# Side-chain chemistry at a nanobody interface with a DUF1491 protein

A surface that mixes exposed backbone, charged groups and nonpolar side chains poses a difficult chemical problem: a binder must cover the nonpolar atoms while replacing the hydrogen bonds that their polar neighbours made with water. The site examined here, on a DUF1491 family protein from Rhodospirillales, was of this kind. All structures and outcomes were computed from modelled interfaces, and none was measured.

Target sequence: MDSVSWDEERIASHVWIMAGIRSSNQRGIPAMLRHRGEAMSGLLLLKIALLDGTARAYTQQRDLDGRLGWMGVPRDEALPEPEIEAYLERTLARDPDLWLVEVEDPQGRNPFAETALG

Starting nanobody: QVQLVESGGGLVQAGDSLRLSCAASGRTFSTFVMGWFRQALGKEREFVAVIVVAIGTTYYTDSVKGRFTISRDNAKNTVYLQMNSLKPEDTAVYYCARFALPGGNTRLSPSNVDYWGQGTQVTVSS

Predicted structure:
């Protein structure tokens, strides 16, 4: 790469993810960083433990317009926690640039997502 | 539904100060980036200033650094833009903006904004 013009007006992953963890804990939704990914561009892999032996997981994906969205993984549903953990482990092994955050919430709230709008 | 309501715009003279407010209503997450964009007549909407709400980190476009200060009152769910030493080139409609998912090295551009306010006019006469 000869030259790349960098846009200084960007939000780094480490800034947003650490803000999200802090905010979740301040709201009473325990959140913890399990794996530190790539500081600038690393995307978030999120586990939500439902505290009933099941969990949901989400990954971020960019759409065709470059906007980040959430995708339920491996499927968009609550699954047995060991199944979720096996998926997370395989996924991080393939892409260690991902960040892994775990939250505990029986209601399954994603503290990094916007509230659903009508 | 998230609603953003700006206030504080007006007509001022060069060198004056003005303070804009943006109140967010509805359910919100404090992990968001909020701030201000502006659009001068005949120009594209451009980034002015944003704040990462939970941790207070701020970003400013170069033309306003040292003159504008963004802040937030978490109790009121309100973001402020203090604009000092105003210049005629600051004349624009100022829009409150909110980024719901700013991570992943997201560019501070209009196409990445999730919610816009209605805009408030700031006019700076010489």
């Amino acid at each position: 790469m000869d030259s790349v013009s960098w846009d200084e007006e960007r939000i780094a992953s480490h800034v947003w993810i650490m803000a999200g963890i802090r905010s979740s804990n301040q709201r009473g939704i325990p959140a913890m960083l399990r794996h530190r990914g790539e500081a600038m561009s690393g995307l978030l892999l999120l586990k939500i433990a439902l505290l009933d032996g099941t969990a949901r997981a989400y990954t971020q994906q960019r759409d065709l317009d470059g906007r980040l969205g959430w995708m339920g993984v491996p499927r968009d549903e609550a699954l047995p926690e060991p199944e979720i953990e096996a998926y997370l482990e395989r996924t991080l092994a393939r892409d260690p640039d991902l960040w892994l955050v775990e939250v505990e919430d029986p209601q399954g709230r994603n503290p990094f997502a916007e509230t659903a709008l009508g | 539904q998230v609603q953003l309501v700006e206030s504080g715009g007006g007509l001022v003279q060069a060198g004056d100060s003005l303070r804009l407010s943006c109140a967010a209503s509805g359910r919100t997450f404090s992990t968001f980036v909020m701030g201000w964009f502006r659009q001068a007549l005949g120009k594209e909407r451009e980034f002015v200033a944003v704040i990462v709400v939970a941790i207070g980190t701020t970003y400013y476009t170069d033309s306003v650094k040292g003159r504008f200060t963004i802040s937030r009152d978490n109790a009121k769910n309100t973001v402020y833009l203090q604009m000092n030493s105003l210049k005629p080139e600051d004349t624009a409609v100022y829009y409150c903006a909110r980024f719901a998912l700013p991570g992943g090295n997201t560019r501070l551009s209009p196409s990445n904004v999730d919610y816009w306010g209605q805009g408030t006019q700031v006019t700076v006469s010489s």

Each trial was compared with the parent sequence, the best design up to that point. Edited residues were always the binder's, and their contact partners the target's. Numbering ran sequentially along each chain, without an antibody scheme.

## CDR3 and CDR2 around target residues 9 to 20

The first trial put tyrosine in place of Gly103, a CDR3 residue that only grazed target Trp16, Arg62 and Leu68. With this edit, the nanobody was predicted to bind about as before, and the parent sequence was kept. The ring lay against Trp16, Ala19 and Gly20, but the pose shifted and contacts elsewhere were lost, including that of binder Pro102 with target Trp16. Gains and losses probably cancelled.

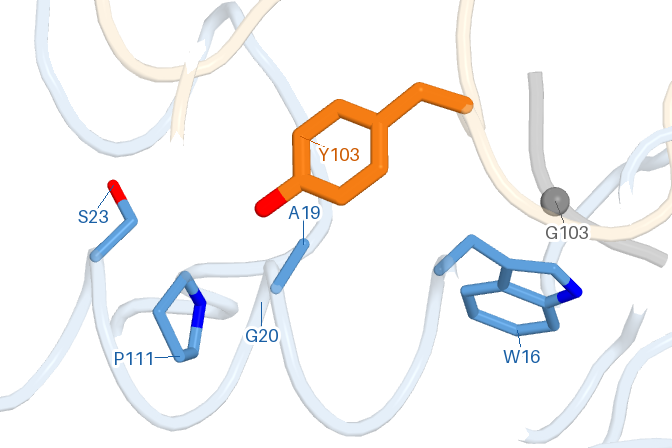
Tyrosine (orange) in place of Gly103 (gray), with target Trp16, Ala19 and Gly20 (blue) and the old binder overlaid on the new pose. The close-ups each come from a single predicted structure, whose polar contacts are dashed; the description keeps to bonds found in a majority of the models.

The second trial put glutamine in place of Tyr59, which rested on target Ile11 from CDR2. Predicted affinity decreased relative to the parent sequence. No reliable pose emerged, but a flexible amide would plausibly cover isoleucine less well than a ring.

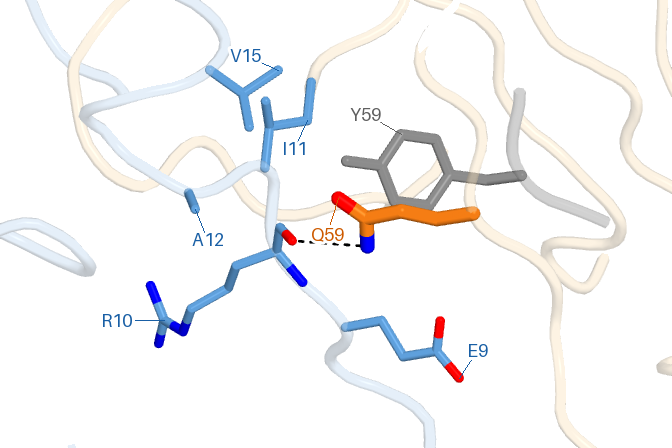
Glutamine in place of Tyr59, near target Ile11, Ala12 and Val15.

Tryptophan in place of Tyr59 altered the same contact with Ile11. When this edit was made, computed binding went down. The complex could not be modelled with confidence, although the two results suggested that tyrosine's size or hydroxyl mattered beyond aromaticity alone.

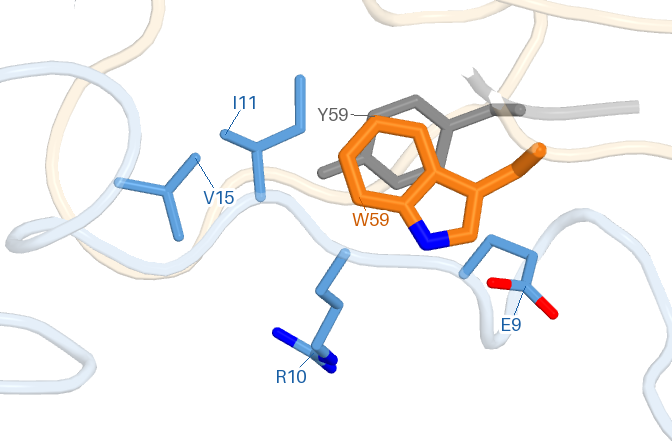
Tryptophan in place of Tyr59, near target Glu9, Ile11 and Val15.

Next came glutamine in place of Leu108, a CDR3 residue that packed against target Glu9 and Ile11 and shared a backbone hydrogen bond with Glu9. The predicted direction of binding was downward. The pose was uncertain, but a polar group may have been ill suited to covering Ile11.

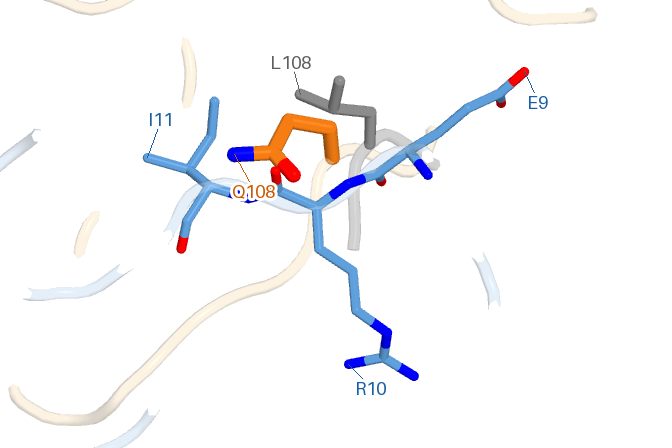
Glutamine in place of Leu108, overlaid on the earlier pose beside target Glu9, Arg10 and Ile11.

The fifth trial put proline in place of Thr106, whose backbone was hydrogen-bonded to that of target Ile11. Carrying proline, the nanobody was expected to be a weaker binder than the parent sequence. No dependable structure resulted. Proline lacks an amide hydrogen and restricts the chain, so it may have disrupted the backbone pairing.

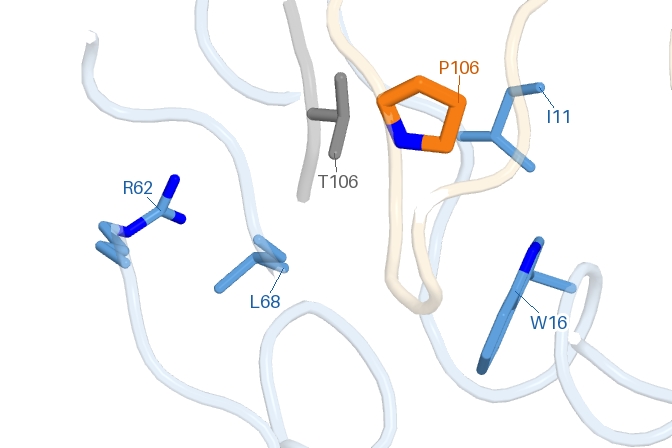
Proline in place of Thr106, near target Ile11, Trp16 and Arg62.

## The helical face and the adjoining loop

In CDR1, asparagine in place of Ser30 changed a residue that hydrogen-bonded to target Ser23. The edit appeared beneficial to predicted binding and was carried forward. Asn30 formed hydrogen bonds with Arg27 and the backbone of Pro111 and Ala113, probably because its longer amide, both donor and acceptor, could bridge groups beyond serine's reach.

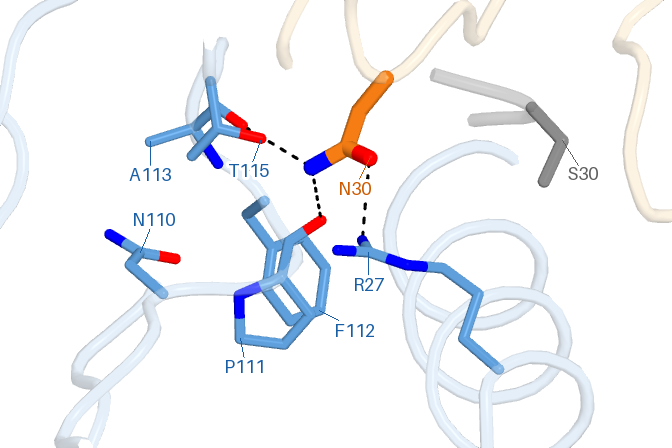
Asparagine in place of Ser30, with target Arg27, Pro111 and Ala113 and the old binder overlaid on the new pose.

The seventh trial combined serine in place of Ile55 with tyrosine in place of Thr106. Ile55 had covered target Val15, Ala19 and Arg22, while Thr106 paired with the Ile11 backbone. Once both edits were made, the nanobody was predicted to bind far more loosely. Lost nonpolar packing or crowding by the ring could have been responsible, but there was no trustworthy pose, and neither edit was tested alone.

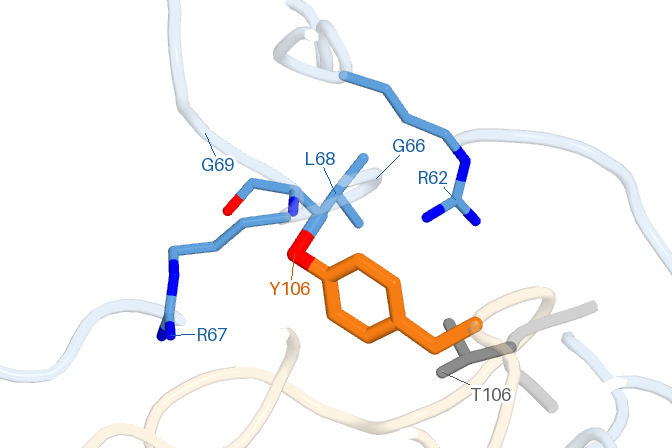
Tyrosine in place of Thr106, near target Arg62, Arg67 and Leu68.

The eighth trial combined isoleucine in place of Phe32, which lay against target Gly20 and Phe112, with phenylalanine in place of Leu108, which contacted Glu9 and Ile11. Modelled affinity increased, and both edits entered the parent sequence. Ile32 only brushed Trp16, Ala19 and Gly20, and binder Val33 left target Ile11, whereas Phe108 kept leucine's contacts and added Arg10. Broader coverage of this loop may have helped, although the gain could not be assigned to either edit.

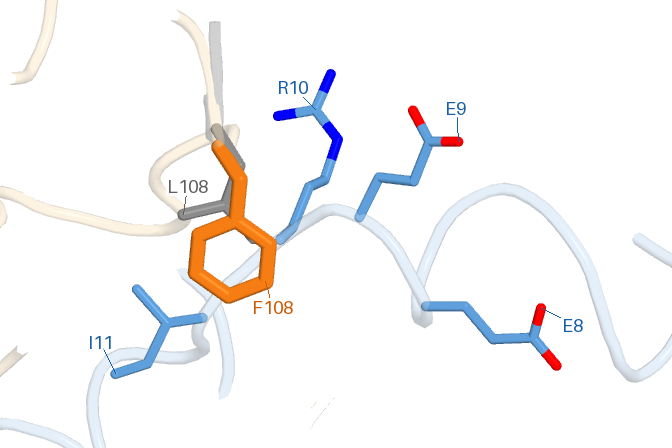
Phenylalanine in place of Leu108, beside target Glu9, Arg10 and Ile11.

In CDR2, asparagine in place of Ala54 changed a residue that sat against Ala19, Arg22 and Ser23 of the target helix. When this edit was made, predicted binding went up sharply, and the variant became the parent sequence. Asn54 still packed against Ala19 and Arg22, and now hydrogen-bonded to the Ala19 backbone and, through its own backbone, to Arg22. The pose shifted, bringing binder Asn30, Ile32 and Tyr59 onto target Thr115, Leu117 and Ile11, respectively. The salt bridge from binder Arg98 to target Glu114 was lost, as was a like-charge approach of binder Asp62 to target Glu8. Both the polar anchoring and the repositioning probably contributed.

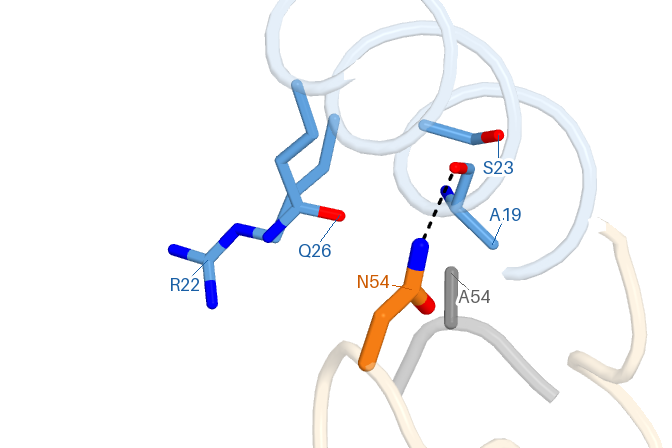
Asparagine in place of Ala54, with target Ala19, Arg22, Ser23 and Gln26.

## CDR3 along target Glu9, Ile11 and Trp16

The tenth trial put leucine in place of Gly103, then in light contact with target Ile11, Trp16, Gln60 and Leu68. The computed direction of binding was steeply downward. Leu103 met Trp16 and made a backbone hydrogen bond to Gln60, but the nanobody moved, losing contacts with target Thr115, Leu117 and Ala12. Like tyrosine earlier, leucine seemed to gain local packing at the expense of other contacts, here at much greater cost.

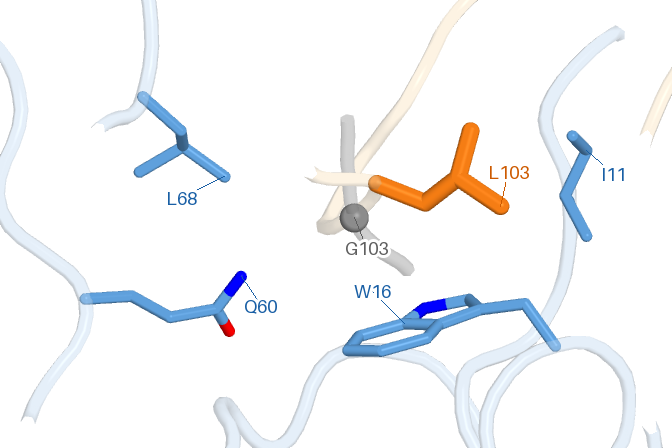
Leucine in place of Gly103, among target Ile11, Trp16, Gln60 and Leu68.

The next edit was isoleucine in place of Phe108, which spanned target Glu9, Arg10 and Ile11. Carrying it, the nanobody was predicted to be a far weaker binder than the parent sequence. Ile108 kept the Glu9 and Ile11 contacts but not Arg10, and in the shifted pose binder Asn54 lost its bond to target Ala19. A compact, branched side chain apparently could not stand in for the flat ring.

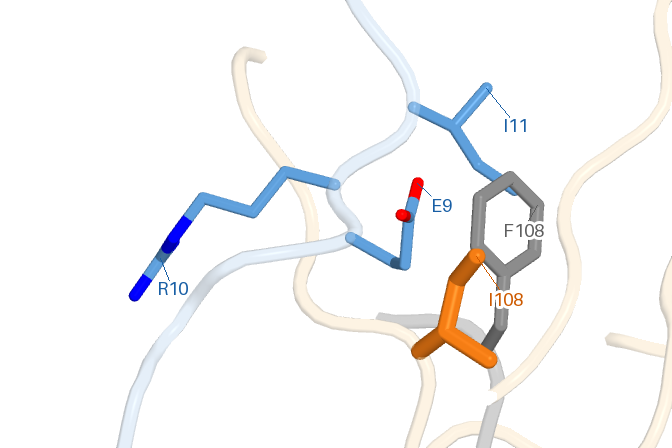
Isoleucine in place of Phe108, beside target Glu9, Arg10 and Ile11.

The twelfth trial paired phenylalanine in place of Arg107 with asparagine in place of Phe108. Arg107 had formed a salt bridge with target Asp7 while lying against the like-charged Arg10, and Phe108 had covered Glu9 to Ile11. The pair appeared strongly detrimental to modelled binding. Phe107 took over the former contacts of Phe108, leaving Asn108 scarcely touching Glu9. This slip in register and the missing salt bridge were both plausible causes.

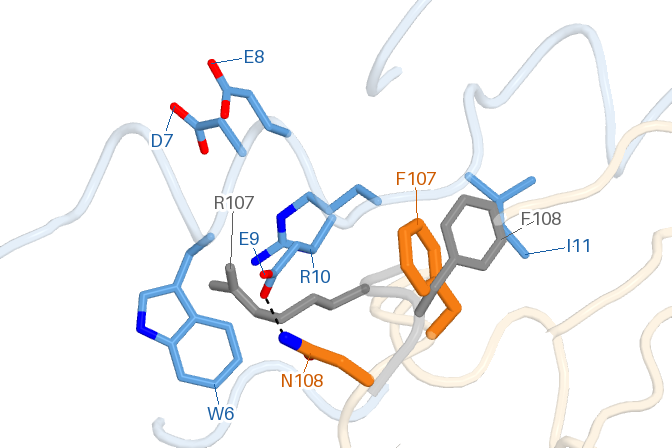
Phenylalanine in place of Arg107 and asparagine in place of Phe108, along target Trp6 to Ile11.

Valine in place of Leu101 shortened a residue that packed against target Ile11 and used its backbone to hydrogen-bond with Trp16 and Ala116. With valine installed, the nanobody was expected to bind much more loosely. The pose changed, and Val101 lay against Phe112 instead. Leucine's reach may have been needed to touch Ile11 while keeping those bonds aligned.

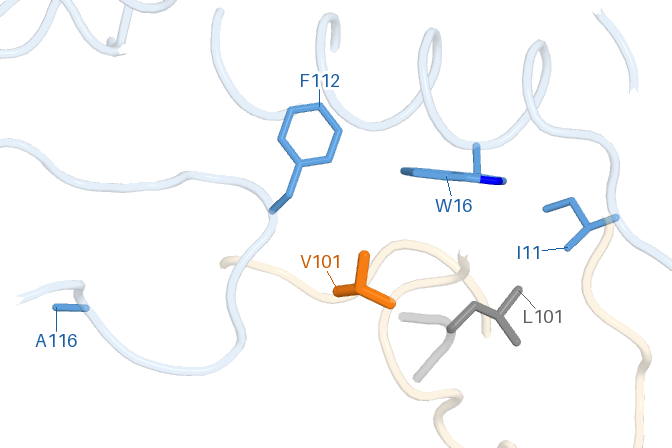
Valine in place of Leu101, with target Ile11, Trp16, Phe112 and Ala116.

Tryptophan in place of Phe108 enlarged the ring lying across target Glu9, Arg10 and Ile11. Predicted affinity fell far below that of the parent sequence. With no reliable pose, contacts could not explain the result, although the fused rings may have been too large.

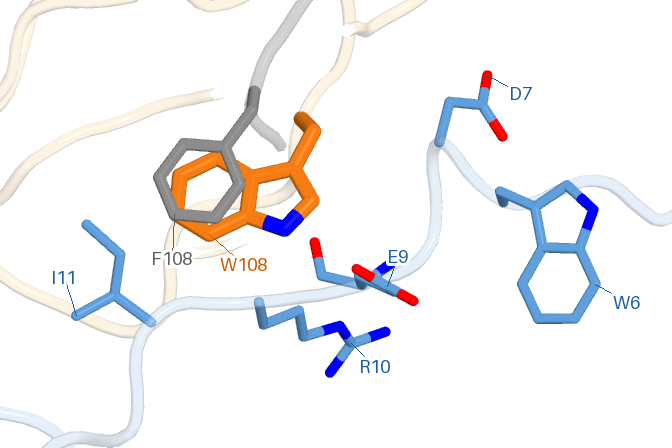
Tryptophan in place of Phe108, near target Trp6, Glu9, Arg10 and Ile11.

The fifteenth trial put phenylalanine in place of Ala100, which only skimmed target Ala116. When this edit was made, computed binding went down steeply. Phe100 reached Arg67, but binder Asn54 lost its bond to target Ala19, and the contacts with target Thr115 and Leu117 were lost. Accommodating the ring probably displaced the other loops.

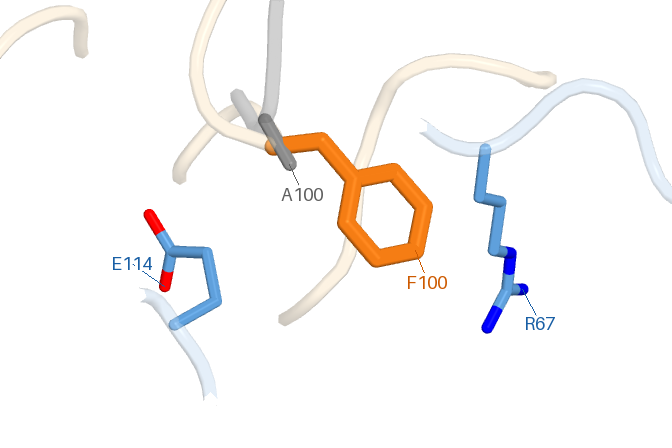
Phenylalanine in place of Ala100, with target Arg67 and Glu114 and the old binder overlaid on the new pose.

The sixteenth trial combined glutamine in place of Gly104 with leucine in place of Phe108. Gly104 had lightly touched target Ile11 to Ser13, Trp16 and Leu68, while Phe108 covered Glu9 to Ile11. The predicted direction of binding was sharply downward. In a shifted pose, Gln104 met Leu43 and bonded through its backbone to Arg62, while Leu108 lacked the Arg10 contact. Added bulk at 104, loss of the ring, or both may have been responsible.

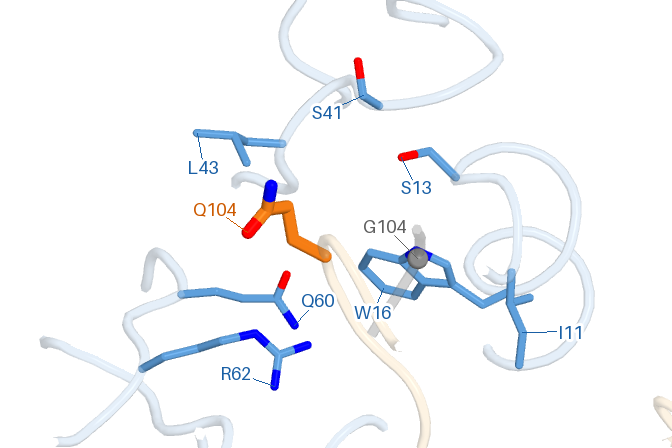
Glutamine in place of Gly104, near target Ser13, Trp16, Leu43 and Arg62.

## The interface as a whole

The best design was that of the ninth trial, carrying Asn30, Ile32, Asn54 and Phe108. It was predicted to bind far better than the starting nanobody, with a confidently modelled interface.

Final sequence: QVQLVESGGGLVQAGDSLRLSCAASGRTFNTIVMGWFRQALGKEREFVAVIVVNIGTTYYTDSVKGRFTISRDNAKNTVYLQMNSLKPEDTAVYYCARFALPGGNTRFSPSNVDYWGQGTQVTVSS

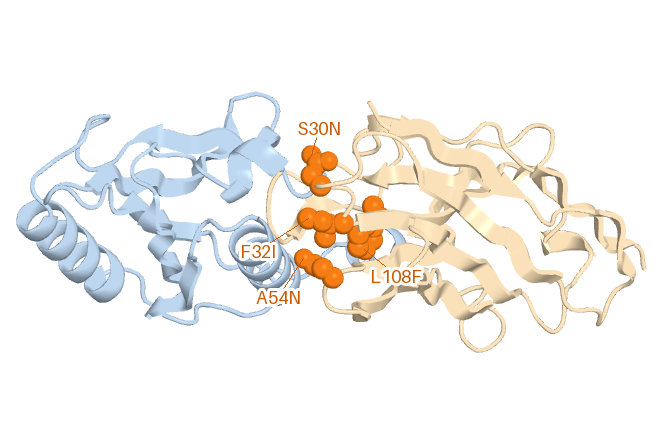
The final complex, with the target pale blue, the binder pale orange and side chains that differ from the start as orange spheres.

The predictions favored a binder whose residues 105, 106 and 108 paired with the target backbone at Ile11 and Glu9, supported by leucine at 101, tyrosine at 59 and an arginine at 107 that reached target Asp7. Phenylalanine suited position 108 better than isoleucine or tryptophan, although its advantage over leucine was never isolated. Against the target helix, they favored a hydrogen-bonding asparagine at 54, flanked by nonpolar Val52 and Ile55. Asparagine was also preferred to serine at 30, though its partners changed with the pose.

The predictions argued against proline at 106, glutamine at 108, glutamine or tryptophan at 59, and a shorter side chain at 101. Positions 100, 103 and, less certainly, 104 were best left small, since larger residues there made new contacts but moved the binder without improving predicted binding.